Sequence changes in a nanobody designed against a Mycobacteroides WXG100 protein

The target is a WXG100 family type VII secretion target from Mycobacteroides.

Target sequence: MDGRSDSGGVIRVRPEELHHSAAMLHEIAQDLKTAHGQAHGQLTDLLSEFGEGPARSMLAEHLSTWEEETRSHHEHLTGQAEFHTTMAHKFVEIDKL

Starting nanobody, numbered sequentially along the chain: QVQLVESGGGLVQPGGSLRLSCVASGFTSSLGYANWFRQAPGKEREFVAGVYDFFGTTYYADSVKGRFTVSRDDAKNTVYLQMNSLKPEDTGVYYCKRHPRRNGEALWGQGTQVTVSS

All structures and binding effects described here are computed predictions, and none has been measured.

The first design makes the change F55I in the binder's CDR2 and ranks worse than the starting sequence. It replaces an aromatic ring with a smaller, beta-branched aliphatic side chain. Neither sequence can be placed reliably on the target, so contacts offer no explanation, and the start remains the incumbent.

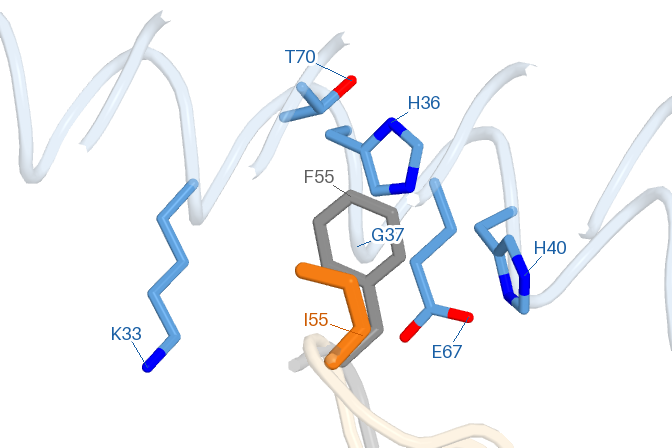
F55I near target K33, H36, G37, H40, E67 and T70, with the old side chain in gray, the new one in orange and target residues in blue. Here and below, any dashes link polar atoms that lie close in one sampled model; the text follows the consensus of the predictions, so the two can differ.

D53L, also in CDR2, is inferior by the score. A negative charge gives way to a hydrophobic group, but the binding mode stays uncertain and the decline cannot be traced to an interaction. D53 is retained.

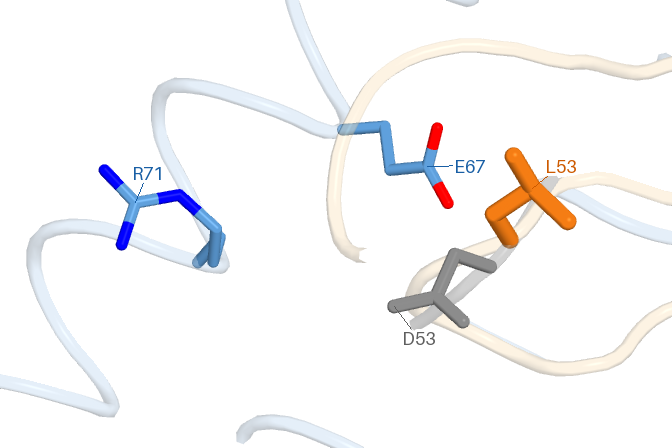
D53L with target E67 and R71.

Y33K+F54L, spanning CDR1 and CDR2, is predicted to be deleterious. The pair removes aromatic rings from both loops and adds a positive charge. The complex is still poorly defined, the effects of the two changes cannot be separated, and both are dropped.

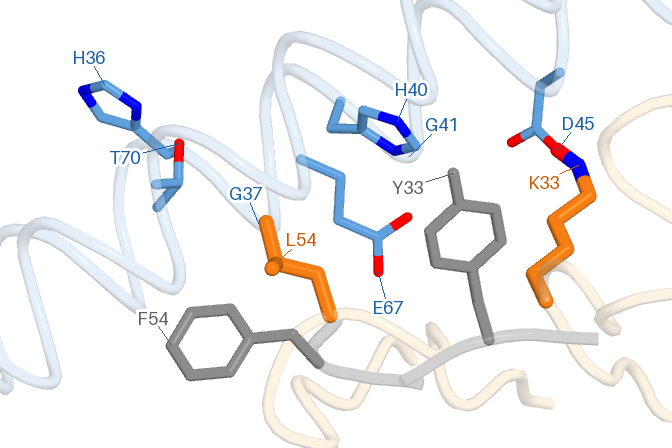
Y33K+F54L near target H36, G37, H40, G41, E67 and T70.

F55L in CDR2 ranks better and becomes the incumbent. Where the phenylalanine design had no dependable placement, L55 now lies against target G37, H40 and E67, and its backbone hydrogen bonds to E67. Glycine has no side chain, so G37 plausibly leaves room on the helix surface for a bulky group to approach. The contacts do not show why leucine is preferred here to phenylalanine or isoleucine.

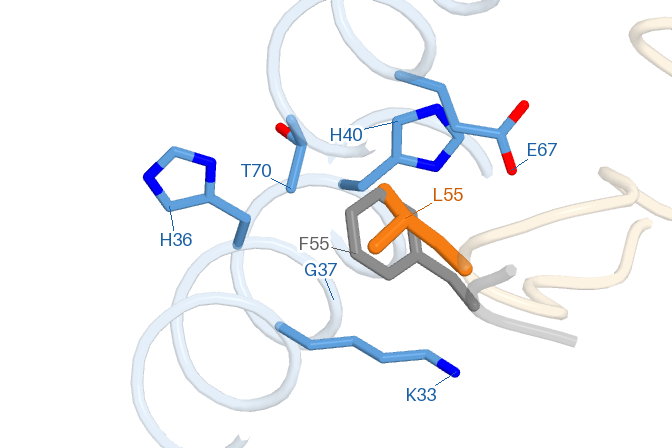
F55L with target K33, H36, G37, H40, E67 and T70.

With Y59R+R101K, in CDR2 and CDR3, the design ranks far worse. In the incumbent, Y59 rests on target T44 and L47, while binder R101 forms salt bridges with target E67 and E68 and lies near the like charge of target R71. The variant has no well-defined binding mode. Arginine may be a poor fit beside the uncharged T44 and L47, or lysine may fail to reproduce the arginine's salt bridges, but the design does not distinguish these possibilities. Neither change is kept.

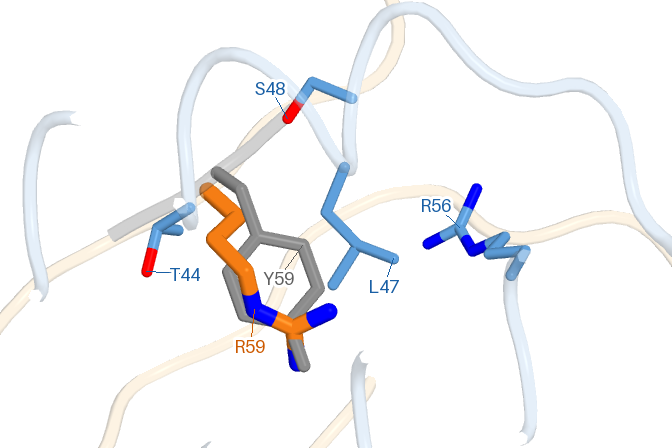
Y59R with target T44, L47, S48 and R56.

The CDR2 combination Y52P+L55A is predicted to be severely damaging. Binder Y52 had covered target H40, T44, L63, S64 and E67 and hydrogen bonded to the backbone of A60, while L55 occupied the neighboring patch at G37. After both changes the nanobody no longer docks convincingly. Each removes side-chain bulk, and proline also restricts the backbone, so either could be responsible. The incumbent stands.

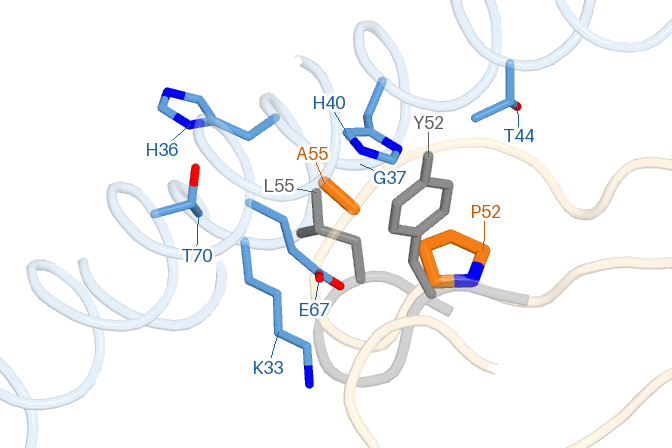
Y52P+L55A, overlaid on the earlier design's pose, with target K33, H36, G37, H40, T44, E67 and T70.

Y52A on its own is markedly inferior by the score and is discarded. A methyl group can neither span the surface from target H40 to E67 nor donate the hydrogen bond to A60, and the predicted placement becomes unreliable. Because this is a single change, it suggests that the large side chain at binder position 52 is an anchor of the interface.

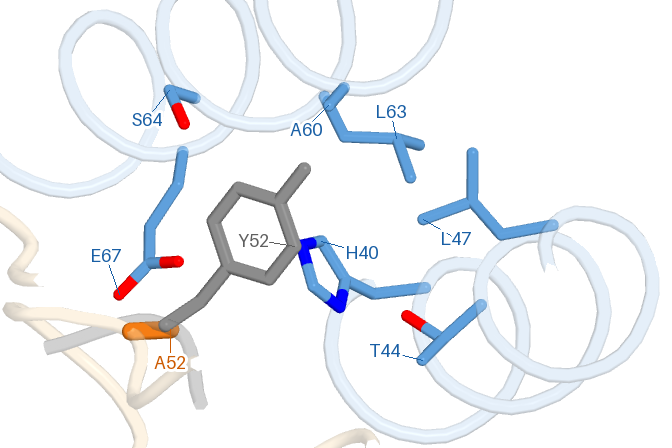
Y52A with target H40, T44, L47, A60, L63, S64 and E67.

Y52W is predicted to bind more tightly and is carried forward. The tryptophan keeps the contacts with target H40, L63, S64 and E67, and hydrogen bonds to T44 in place of the tyrosine's bond to the A60 backbone. A broader ring that still carries a hydrogen bond donor appears to suit this partly polar surface. Elsewhere, the backbone of binder framework residue F47 gains a hydrogen bond to target E52, and binder D53 comes close to the like charges of target E67 and E68. Binder Y33 loses touch with target A60, and binder T57 with target H40.

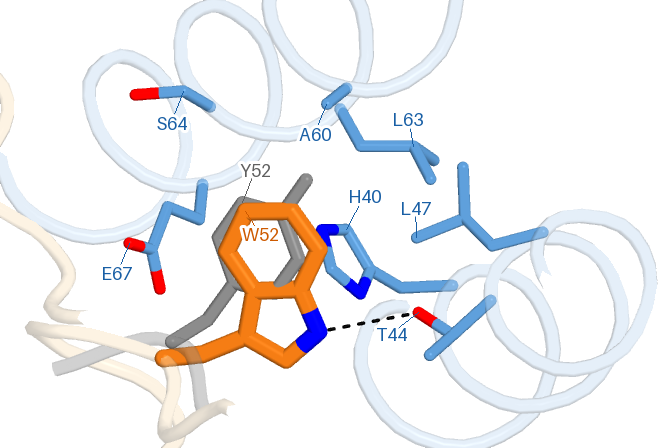
Y52W with target H40, T44, L47, A60, L63, S64 and E67.

The next design, D53Y in CDR2, ranks much worse. D53 hydrogen bonds through its backbone to target E67, with its carboxylate near E67 and E68. Tyrosine removes that apparent repulsion, yet the design loses its defined position on the target. Together with the result for D53L, this may mean that the loop needs a small polar residue here to hold its shape, although the contacts do not establish it. The aspartate stays.

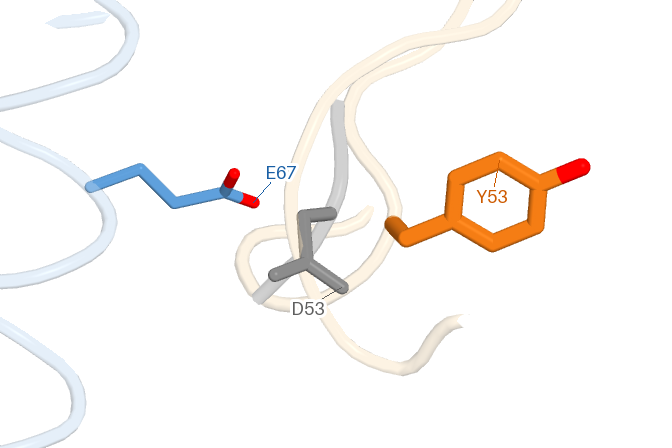
D53Y with target E67.

F54Y+R101N, in CDR2 and CDR3, is predicted to be strongly deleterious. Binder F54 had been seated among target K33, E67, T70, R71 and H74, with a backbone hydrogen bond to E67, and R101 had been near the positive charge of target R71. No trustworthy arrangement is found for the variant. The added hydroxyl may crowd the phenylalanine's site, or the shorter, neutral residue at 101 may be the cause. Both changes are set aside.

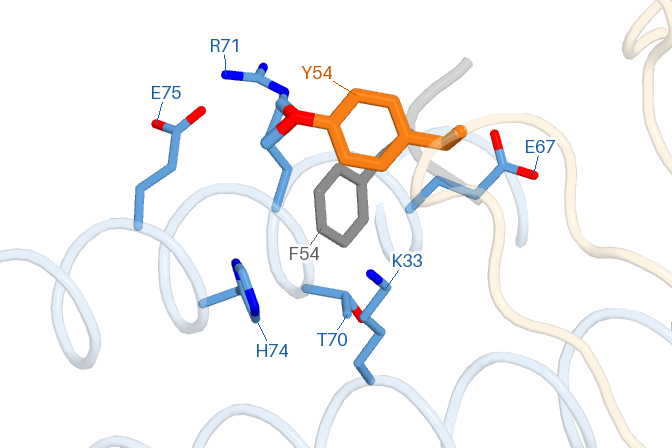
F54Y with target K33, E67, T70, R71, H74 and E75.

Y59N in CDR2 is superior by the score and gives a new incumbent. Y59 had leaned on target T44 and L47, whereas the asparagine keeps contact with T44 and hydrogen bonds to its backbone and to S48. A short amide seems well matched to these polar groups. The nanobody also shifts, so the gain may not be purely local. Binder Y33 moves from target S64 to L47, and binder N35 and F37 reach target R56, the former by a hydrogen bond. The bond from binder F47 to target E52 is lost, and binder D53 moves away from the charge of target E67.

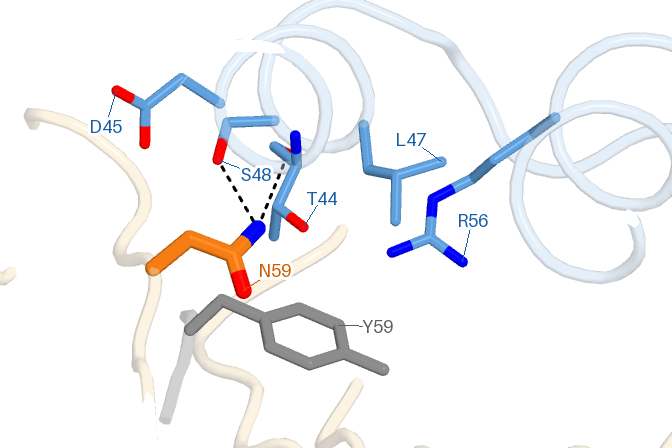
Y59N with target T44, D45, L47, S48 and R56.

For H99K in CDR3, the prediction is much weaker binding. The histidine had rested on target A60, and the lysine instead forms a salt bridge with target E61. Meanwhile binder R102 loses its salt bridge with target E68 and its proximity to R71. The new ion pair may come at the cost of disturbing the rest of CDR3, and the change is not adopted.

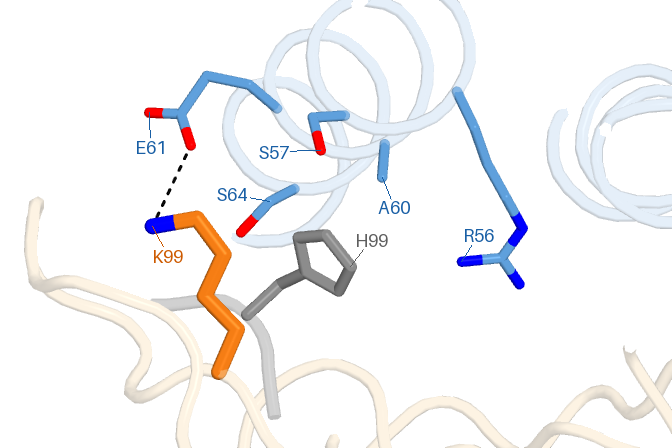
H99K with target R56, S57, A60, E61 and S64.

L55Q in CDR2 ranks far below the incumbent. Leucine had been in contact with target G37, H40 and E67, whereas the glutamine design cannot be positioned with confidence. The two side chains are of similar size, which suggests that this patch favors a largely nonpolar surface over a flexible amide. L55 is retained.

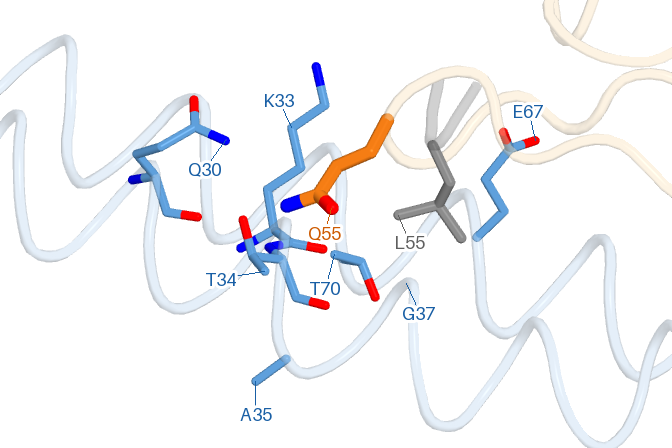
L55Q, overlaid on the earlier design's pose, with target Q30, K33, T34, A35, G37, E67 and T70.

The conservative CDR2 change T57S is predicted to be deleterious. The threonine only grazes target G37, and serine, a methyl group shorter, makes no persistent contact with the target. Binder R102 also moves away from target R71. Such marginal differences do not explain the decline well, and T57 is kept.

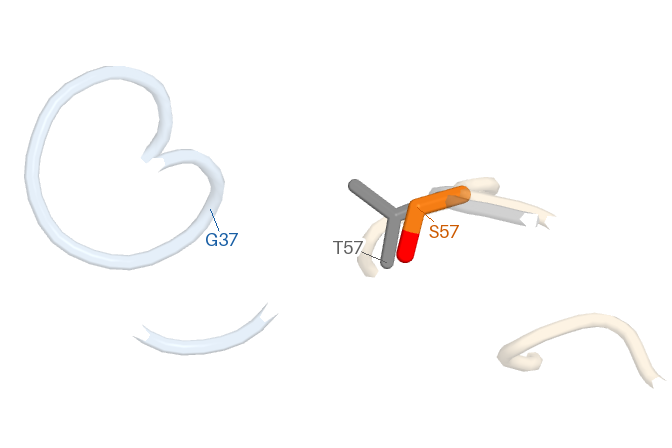
T57S with target G37.

Y33D+L55Y, in CDR1 and CDR2, is predicted to be advantageous and replaces the incumbent. Binder position 33 gives up its contact with target L47 for a hydrogen bond to S64, although the aspartate lies near the like charge of E67. Y55 keeps the leucine's contacts with target G37, H40 and E67 and extends to K33 and H36, but loses the backbone hydrogen bond to E67. The nanobody shifts again. Binder E46 and F47 engage target E52, and binder R101 settles against target R71, while binder N35 and F37 let go of target R56 and F37 also leaves E52. Wider coverage by the tyrosine and the aspartate's new bond are both plausible contributors, but neither is tested alone.

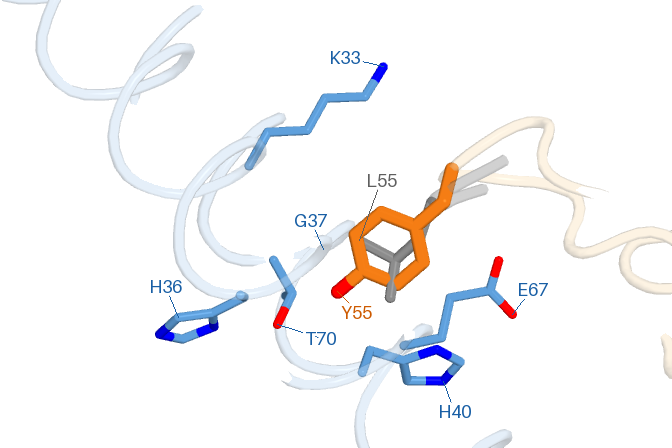
L55Y with target K33, H36, G37, H40, E67 and T70.

R101N in CDR3 is greatly inferior by the score and is not kept. Despite their like charges, binder R101 lies directly against target R71, which the asparagine only brushes. The backbone hydrogen bond from binder F54 to target K33 also disappears. Arginine side chains can stack, and that contact may outweigh the repulsion. This result also shows that F54Y need not have caused the decline seen with F54Y+R101N.

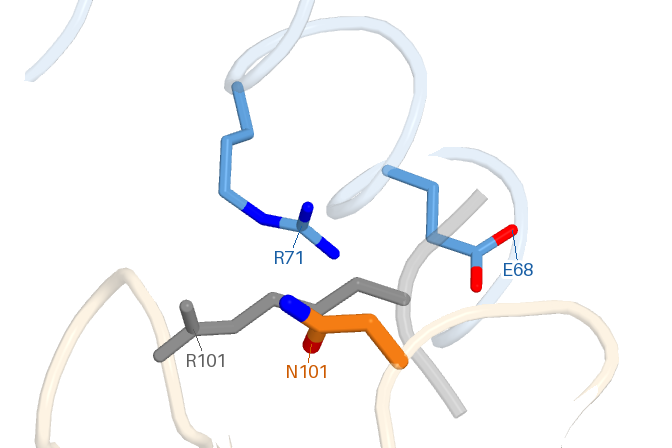
R101N with target E68 and R71.

The best design overall carries Y33D+Y52W+F55Y+Y59N relative to the start. It ranks far better than the starting nanobody, and its interface is predicted with confidence.

Final sequence: QVQLVESGGGLVQPGGSLRLSCVASGFTSSLGDANWFRQAPGKEREFVAGVWDFYGTTNYADSVKGRFTVSRDDAKNTVYLQMNSLKPEDTGVYYCKRHPRRNGEALWGQGTQVTVSS

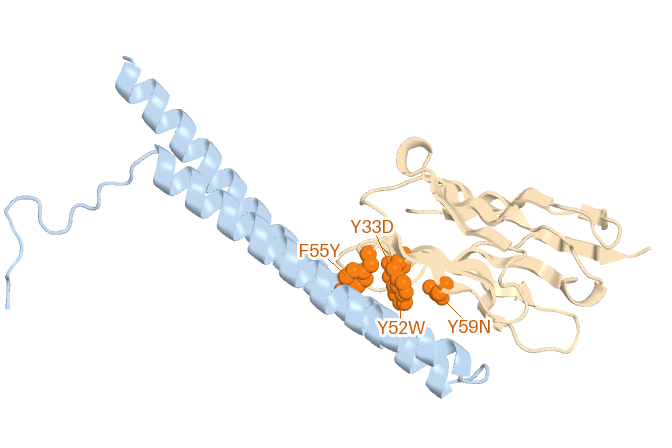
The final complex, with the target in pale blue, the binder in pale orange and the side chains that differ from the start as orange spheres.

The predictions favor a binder that covers the target's helical surface with large CDR2 side chains. Binder position 52 calls for a broad aromatic residue with a hydrogen bond donor, with tryptophan the best tried, against target H40, T44, L63, S64 and E67. F54 sits among target K33, T70, R71 and H74, and the backbones of binder D53 and F54 both hydrogen bond to target E67. Position 55, over target G37 and H40, does well with leucine, or with tyrosine when paired with D33, which bonds to target S64. At position 59 the short, polar asparagine is favored beside target T44, although only its packing contact persists in the final complex.

Around this core, binder K97 and H99 engage target E61, binder R101 lies against target R71, and binder R102 pairs with target E75. Framework residues E46 and F47 meet the target's loop residue E52. The predictions disfavor a small side chain at binder position 52, leucine or tyrosine at 53, isoleucine or glutamine at 55, serine at 57, lysine at 99 and asparagine at 101. Charge alone is a poor guide on this surface, since adding a salt bridge at 99 and removing a like charge at 53 or 101 all rank worse.